Student: What is the target, and where does the binder sit?

Tutor: It is a GTP-binding protein from Pseudomonadota, possibly just one domain. An antibody Fv is modelled against a helix bearing charged and hydrophobic side chains, and against neighbouring strands. Every structure and binding change here is a computational prediction, not an observation.

Student: The target sequence is MESVFIAGSITIKSLPSLFVEKLDSLIAANLAVVIGDANGVDRAVQSILDDRGAANVTVFCSGKVPRNNLGNWPVKEIYSTAEPGTKAFFTAKDMAMAETAELGLMLWDAKSTGTLSNVIELTRRGKKTVVFVNKMDAFTIIRGVQDLQNLLKVMSDGALDQAEKKIGLSAALRKLTQQQAGFSF

The starting Fv, numbered sequentially along each chain, is VH: QVQLVESGGGVVQPGRSLRLSCAASGFTFSNYSMHWVRQAPGKGLEWVALIGLYGSNKYYADSVKGRFTISRDNSKNTVYLQVNTLRAEDTALYYCARNIDFLSSAFGYHMDYWGQGTLVTVSS VL: QSVLTQPPSVSAAPGQMVTISCSGSSSDYFYDLASWYQHLPGTAPKLLIYDADERPSGIPDRFSGSKSGTSVTLGITGLQTGDEADYYCGTFDSSSRSYVFGGGTKLTVL

Here is the predicted structure of the unmutated complex.
């Protein structure tokens, strides 16, 4: 494994000590980091990467100028055929990161649908995702649809309703279950 | 070849202190988190402490909190365990162990190499 | 606080198969990051399985791990007399910031 897509909930402003411990380990291994330009987890992780002098980092942004690039790392500009400013336009960045990296690392508030969408997309691509669930203060590994279904049990009914509205969670899970049942050898 | 060599054990009276050391070789010590684990006579394994790469993240078992201190010196490839206010139940073989590398397990804590241990005996 | 429960002993004849279970309380959420260790008398413990079902380099595929709910299982097929040892599961409980071993299982090969 040579690259990791790091992302998380925009509502999380400070990183748990266990998450920072694992960031220190991946920096020591010189793993290639693929990260977005958002506030929240993206910015907090960028701050740690910069403080540690990490060089093997690429910042992805929608369009020309990243919102955050604290370590002045190389930028991957993502342009979408979707209209600028739309949800589909910003989703193109996340899809490009999920395609580029071999592994996912997510810090999740058990609510945000953007982070959940990243986990679903990496699972669809057959890529491991490690999720730190902030309210549970714990890591878990998502390798397939069963692990993802177990992860969803930490969500409140309100969070599940929002995920259904925003990303069509039931349909996404059904599609993923079909894919993995047919090709699970 | 990875090697971990513990030292500093001995026979001590209750209430006294010891400093255990673990000398590491055969790998880039500063890239690895390190553990102490102990085994009392006739008992199972009991985890004692963990220290992160930079020495600032430290975690302890409840049974030793406030009495034991883990530390490391990356310039000497050595991890330490200061064991204070020793009790009879602290009698054990103390192992040093390396946490698995990130490329093998991104986010697990797994002890992939162990030393042979140093014996601490707390007796009157 | 997590407690990992293992049977105290298991036995089987050479060539047979055993499983060793390791379970926590029903409130434990994630065993994805569990380990299995083999402890032969007079030696240091040895990592057999990490991340619930991964084998380190050099561990034969007759050792296997699996997970279900709050439980993990070590499977050993083709038992050999050299497999006679104590076996421990372990996991890091991030809520208590502590690593926890199970009580251990003594495997006897008859």
């Amino acid at each position: 494994m040579e690259s990791v897509f790091i992302a998380g909930s925009i509502t999380i402003k400070s990183l748990p000590s266990l998450f920072v411990e694992k960031l220190d380990s991946l920096i020591a291994a010189n793993l290639a980091v693929v990260i977005g330009d958002a506030n929240g987890v993206d910015r907090a992780v960028q701050s740690i990467l910069d403080d540690r002098g990490a060089a093997n980092v690429t910042v992805f942004c929608s369009g020309k100028v990243p919102r955050n690039n604290l370590g002045n790392w190389p930028v991957k500009e993502i342009y979408s055929t979707a209209e600028p400013g739309t949800k589909a336009f910003f989703t193109a960045k996340d899809m490009a990161m999920a395609e580029t990296a071999e592994l996912g690392l997510m810090l999740w508030d058990a609510k945000s649908t953007g982070t959940l969408s990243n986990v679903i997309e990496l699972t669809r691509r057959g890529k491991k995702t490690v999720v730190f669930v902030n309210k549970m203060d714990a890591f878990t590994i998502i390798r397939g649809v069963q692990d993802l279904q177990n992860l969803l049990k930490v969500m409140s009914d309100g969070a599940l309703d929002q995920a259904e509205k925003k990303i069509g969670l039931s349909a996404a899970l059904r599609k993923l279950t079909q894919q993995q049942a047919g090709f699970s050898f | 070849q990875v090697q971990l060599v513990e030292s500093g054990g001995g026979v001590v009276q209750p209430g006294r202190s010891l400093r255990l050391s673990c000398a590491a070789s055969g790998f880039t010590f500063s890239n690895y988190s390190m553990h102490w684990v102990r085994q009392a006579p006739g008992k199972g394994l009991e985890w004692v402490a963990l220290i992160g790469l930079y020495g600032s993240n430290k975690y302890y078992a409840d049974s030793v909190k406030g009495r034991f201190t883990i530390s490391r010196d990356n310039s000497k490839n050595t991890v330490y365990l200061q064991v204070n206010t020793l009790r009879a139940e602290d009698t054990a073989l103390y192992y040093c162990a390396r946490n698995i590398d990130f490329l093998s397990s991104a986010f697990g804590y797994h002890m992939d190499y162990w030393g042979q241990g140093t014996l601490v005996t707390v007796s009157s | 606080q997590s407690v990992l429960t293992q049977p105290p002993s298991v036995s089987a004849a050479p060539g047979q198969m055993v499983t060793i279970s390791c379970s926590g309380s029903s409130s434990d959420y994630f065993y994805d990051l569990a380990s299995w260790y083999q402890h032969l008398p007079g030696t240091a413990p040895k990592l057999l399985i990490y991340d619930a079902d991964e084998r380190p380099s050099g561990i034969p595929d007759r050792f296997s791990g699996s997970k279900s709910g709050t439980s993990v299982t070590l499977g050993i097929t083709g038992l050999q007399t050299g497999d006679e040892a104590d076996y421990y599961c372990g996991t890091f409980d991030s809520s208590s910031r502590s690593y926890v071993f199970g009580g251990g299982t003594k495997l006897t090969v008859l």

Round one puts leucine in place of VH Asn31, arginine in place of VH Ala106 and asparagine in place of VL Ser95. Does binding improve?

Tutor: No, predicted binding declines sharply. Asn31 originally rests against target Ala28, while Ala106 grazes target Lys22 and Leu103, and Ser95 grazes Met136 and Asp137. The variant has no reliable placement, so no single swap can be blamed. The starting design remains our template, the best so far.

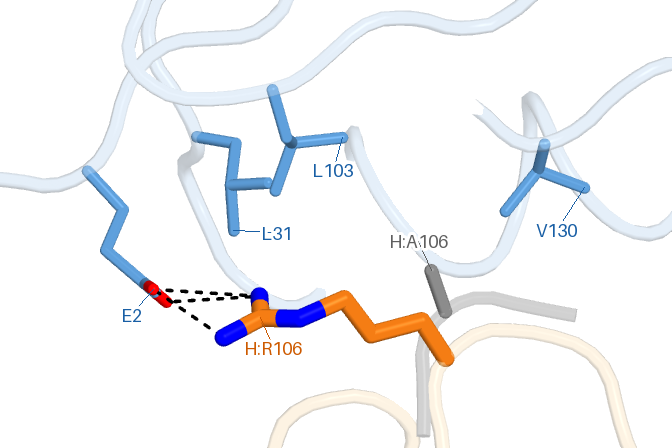
Arginine in place of VH Ala106 is shown with target Glu2, Leu31, Leu103 and Val130, with the old side chain gray, the new one orange and the target blue. These views use one predicted model apiece and draw its polar contacts as dashes; the description keeps to bonds found in a majority of the models.

Student: Does tyrosine in place of VL Asp28 favour binding or disfavour it?

Tutor: Neither, the prediction suggests. Neither side chain keeps a lasting contact with the target, which probably explains the indifference. Asp28 stays.

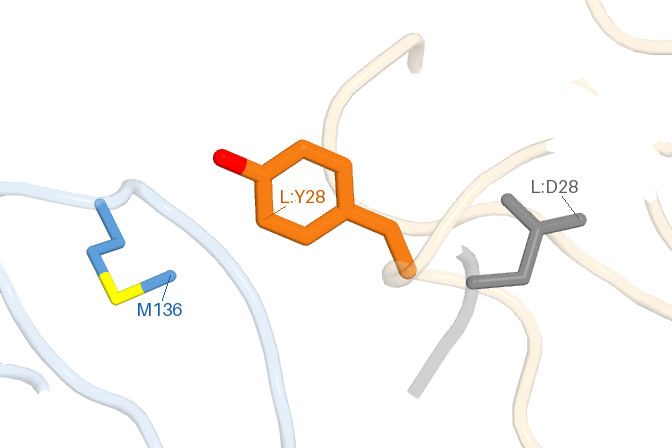
Tyrosine in place of VL Asp28 is shown near target Met136, with the old binder overlaid on the new pose.

Student: What comes of phenylalanine in place of VH Leu53?

Tutor: A reduction in predicted binding. Leucine brushes target Glu21, Asp24, Ser25 and Ala28. The ring presses against the last three, and VH Tyr109 gains a hydrogen bond to Glu21. Those gains do not explain the decline, though a rigid ring may suit this largely polar patch poorly. We keep leucine.

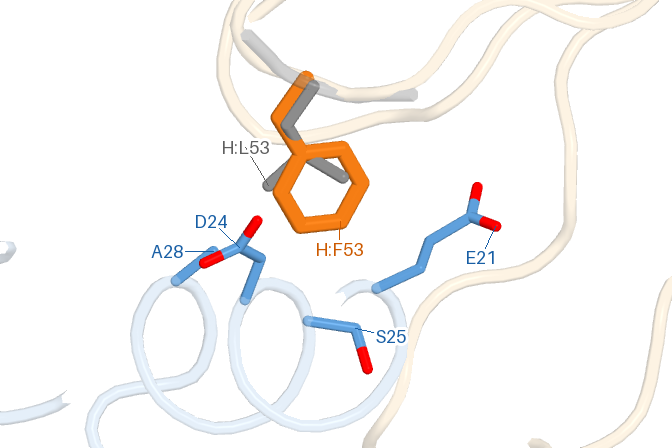
Phenylalanine in place of VH Leu53 is shown with target Glu21, Asp24, Ser25 and Ala28.

Student: With arginine in place of VH Tyr54, where does the variant land relative to the template?

Tutor: Above it, in the prediction. Both side chains lie against target Asp24 and Arg52. Arginine may complement the acidic Asp24, although it also brings like charges together at Arg52. Elsewhere, VH Leu53 settles against target Ser25 and VH Asn57 against Ser17, while VH Gly108 loses its backbone hydrogen bond to Lys22. Arg54 joins the template.

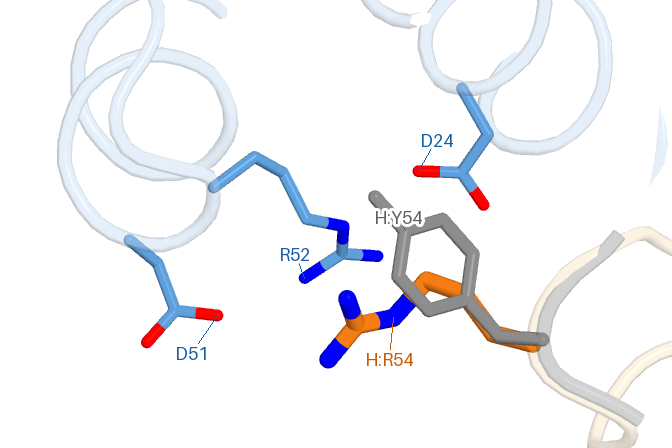
Arginine in place of VH Tyr54 is shown with target Asp24, Asp51 and Arg52.

Student: Would tyrosine in place of VH Leu53, isoleucine in place of VL Phe30 and tyrosine in place of VL Leu33 disrupt binding?

Tutor: Yes, predicted binding is badly disrupted. In the template, Leu53 meets target Asp24 and Ser25, Phe30 meets Phe139 and Thr140, and Leu33 meets Ile141. Reshaping all these packing residues leaves no trustworthy pose and no identifiable culprit. The template stands.

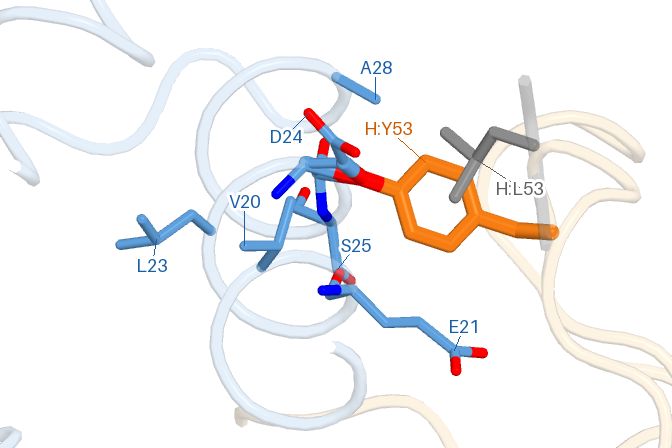
Tyrosine in place of VH Leu53 is shown with target Val20, Glu21, Leu23, Asp24, Ser25 and Ala28.

Student: Does proline in place of VL Asp32 improve on the template?

Tutor: Yes, predicted binding improves. Aspartate forms a salt bridge with target Arg143, whereas proline makes no persistent contact at this stage, so contacts do not account for the gain. Proline restricts the backbone and might steady this CDR-L1 loop. It is carried forward.

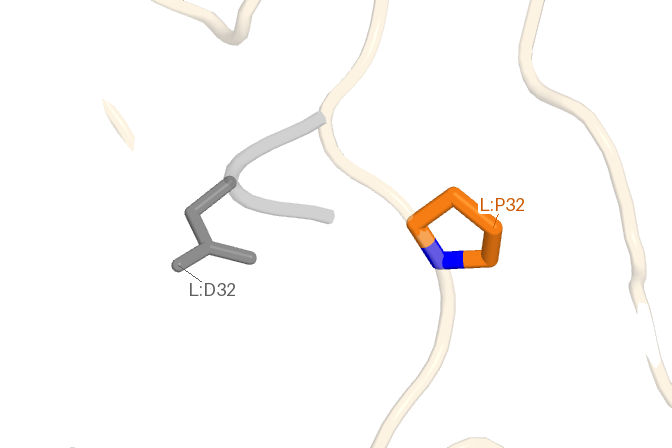
Proline in place of VL Asp32 is shown with the old binder overlaid on the new pose and no target residue close enough to draw.

Student: Next come isoleucine in place of VH Asn31, aspartate in place of VH Ser33 and arginine in place of VH Leu53. Do they favour binding?

Tutor: They strongly disfavour it, by prediction. Asn31 and Leu53 normally lean on the target helix, and Ser33 hydrogen-bonds to its Glu21. Aspartate could repel that glutamate, but with combined swaps and no dependable pose, this is conjecture. None is kept.

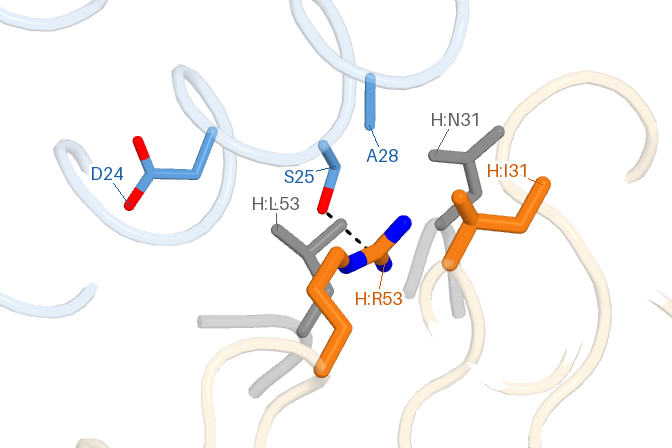
Arginine in place of VH Leu53 and isoleucine in place of VH Asn31 are shown with target Asp24, Ser25 and Ala28.

Student: What is the outcome of tyrosine in place of VL Phe92?

Tutor: A large predicted reduction. Phenylalanine sits against target Leu18. Tyrosine keeps that contact, reaches Ala138 and hydrogen-bonds to Asp137. However, VL Ser94 loses its hold on target Ala138 and the Phe139 backbone, and VL Arg97 leaves Leu18. The added hydroxyl seems to unsettle its CDR-L3 neighbours, so new hydrogen bonds need not be a net gain. Phe92 stays.

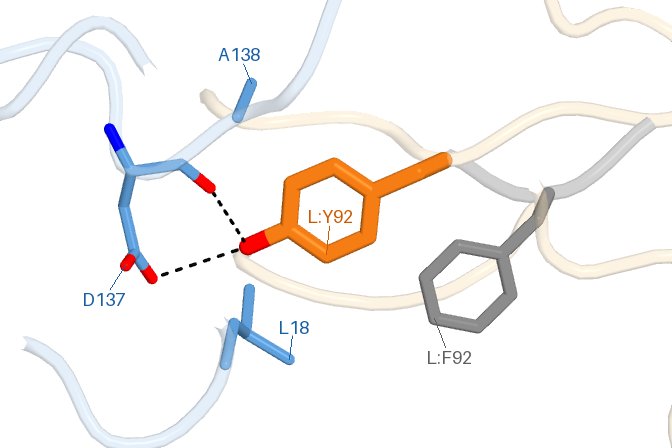
Tyrosine in place of VL Phe92 is shown with target Leu18, Asp137 and Ala138.

Student: On the current template, where does tyrosine in place of VL Asp28 land?

Tutor: On par, as computed. Again neither residue engages the target steadily, and the template is unchanged.

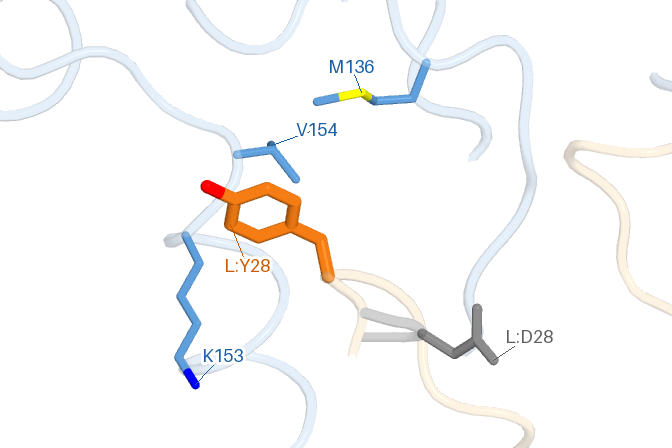
Tyrosine in place of VL Asp28 is shown with target Met136, Lys153 and Val154, with the old binder overlaid on the new pose.

Student: Would alanine in place of VH Gly52, aspartate in place of VH Ser56 and isoleucine in place of VL Tyr29 disrupt binding?

Tutor: No, they enhance predicted binding. Glycine only skims target Glu21, while alanine's methyl rests against it. Asp56 sits near the like-charged target Asp24, where serine had no regular contact, and VL position 29 stays disengaged. VH Arg54 now forms a salt bridge with Asp24, and VH Tyr109 hydrogen-bonds to Lys22. VL Phe92 moves from Leu18 to Phe139, and VH Ser33 loses its bond to Glu21. A closer fit to the helix may help, but the credit cannot be divided. All three swaps enter the template.

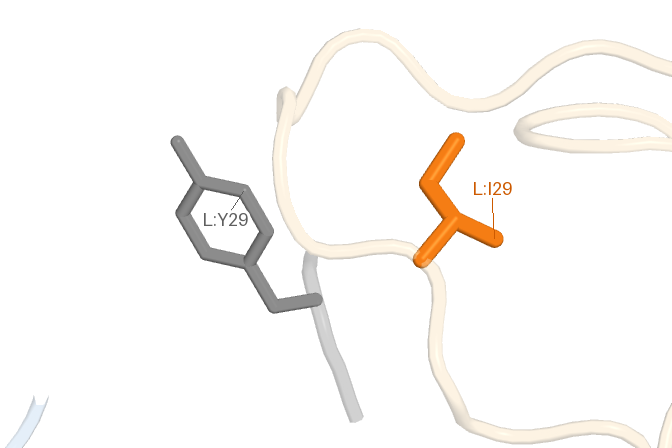
Isoleucine in place of VL Tyr29 is shown with the old binder overlaid on the new pose and no target residue within drawing range.

Student: Is binding better with phenylalanine in place of VH Ser104, valine in place of VL Phe30 and valine in place of VL Phe92?

Tutor: No, it is predicted to be far weaker. Ser104 has no stable contact, Phe30 grazes target Thr140, and Phe92 lies against target Phe139. Losing the VL rings could remove support, or the new VH ring could intrude, but the pose is too uncertain to say. We retain the template.

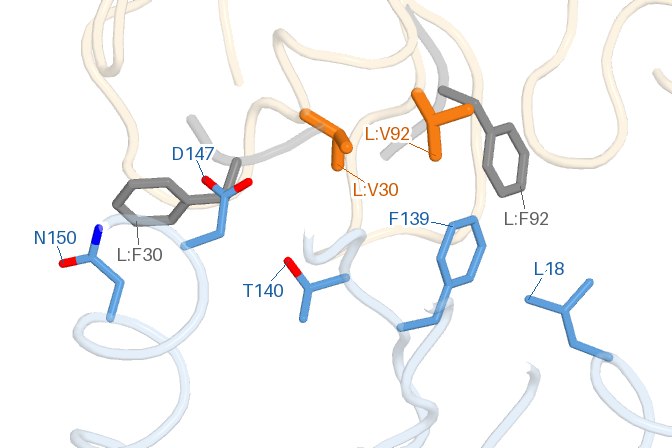
Valines in place of VL Phe30 and Phe92 are shown on the earlier design's pose with target Leu18, Phe139, Thr140, Asp147 and Asn150.

Student: Do arginine in place of VH Asn57, serine in place of VH Phe102 and isoleucine in place of VL Arg97 favour binding or disfavour it?

Tutor: They heavily disfavour it in the model. Asn57 hydrogen-bonds to the target Ser17 backbone, whereas arginine lies along Val20 and Glu21, near the positive Arg52. Phe102 covers target Ser25, Leu26, Ala29 and Leu31, while serine merely skims Lys22. Ile97 keeps arginine's contact with target Leu18 but loses the bonds to Asp137. The pose shifts, giving VH Asp101 a salt bridge to Lys22 and breaking Arg54's to Asp24. Any of these losses could matter, and the swaps are dropped.

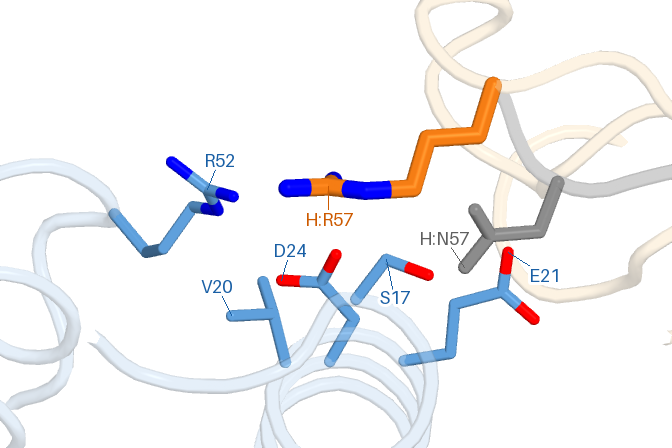
Arginine in place of VH Asn57 is shown with target Ser17, Val20, Glu21, Asp24 and Arg52.

Student: What does valine in place of VH Tyr59 do?

Tutor: It greatly reduces predicted binding. Tyrosine lies against target Leu18 and hydrogen-bonds to Glu21. Valine, short and lacking a hydroxyl, does neither. Nearby contacts rearrange, and VH Ser33 regains its bond to Glu21, apparently without compensating. Tyr59 remains.

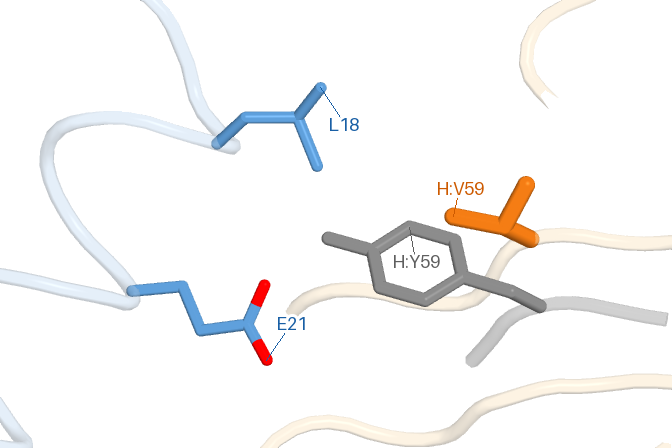
Valine in place of VH Tyr59 is shown with target Leu18 and Glu21.

Student: Where do leucine in place of VH Ala106, leucine in place of VH Tyr109 and tyrosine in place of VL Phe92 land?

Tutor: Far below the template, as predicted binding goes. Leu106 meets target Leu103 more fully than alanine does. But Leu109 only brushes target Lys22, giving up tyrosine's hydrogen bonds to Glu21 and Lys22 and its packing against Phe139. Tyr92 trades Phe139 for Leu18, Ala138 and the Asp137 backbone, and VL Ser94 again loses contacts. That swap fares badly alone, so the leucines cannot be judged separately. None is adopted.

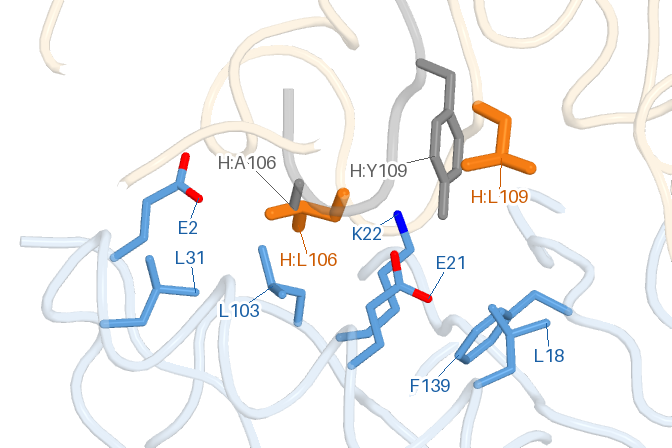
Leucines in place of VH Tyr109 and Ala106 are shown with target Glu2, Leu18, Glu21, Lys22, Leu31, Leu103 and Phe139.

Student: Which design is best overall?

Tutor: The round ten template, carrying VH Ala52, Arg54 and Asp56 with VL Ile29 and Pro32. Its interface is confidently modelled, and its predicted binding is far better than the starting design's.

Its sequence is VH: QVQLVESGGGVVQPGRSLRLSCAASGFTFSNYSMHWVRQAPGKGLEWVALIALRGDNKYYADSVKGRFTISRDNSKNTVYLQVNTLRAEDTALYYCARNIDFLSSAFGYHMDYWGQGTLVTVSS VL: QSVLTQPPSVSAAPGQMVTISCSGSSSDIFYPLASWYQHLPGTAPKLLIYDADERPSGIPDRFSGSKSGTSVTLGITGLQTGDEADYYCGTFDSSSRSYVFGGGTKLTVL

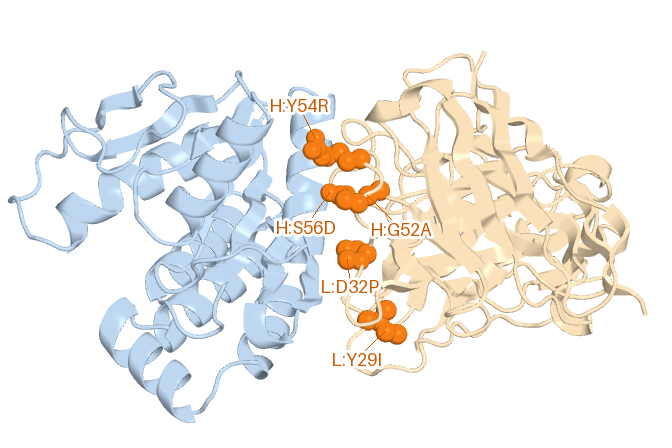
The whole final complex is shown with the target pale blue, the binder pale orange and side chains differing from the start as orange spheres.

Student: So what does this target want from a binder?

Tutor: Along the helix, the predictions favour arginine at VH 54 beside target Asp24, and tyrosine at VH 59 to span Leu18 and Glu21. The best model also uses VH Tyr109 to hydrogen-bond with Glu21 and Lys22, VH Phe102 to cover Leu26 and Leu31, and VH Phe107 to reach Leu105 and Val130, though no lone swap tests these.

Towards the strands, they favour phenylalanine at VL 92 and proline at VL 32, which ends up against target Ile141. VL Ser94 holds the Phe139 backbone, and VL Arg97 supplies a positive partner for Asp137. Tyrosine at VL 28 appears to add nothing. The predictions argue against replacing VH Leu53 with a ring, shortening VH Tyr59, or adding a hydroxyl to VL Phe92, even where the swap creates new contacts.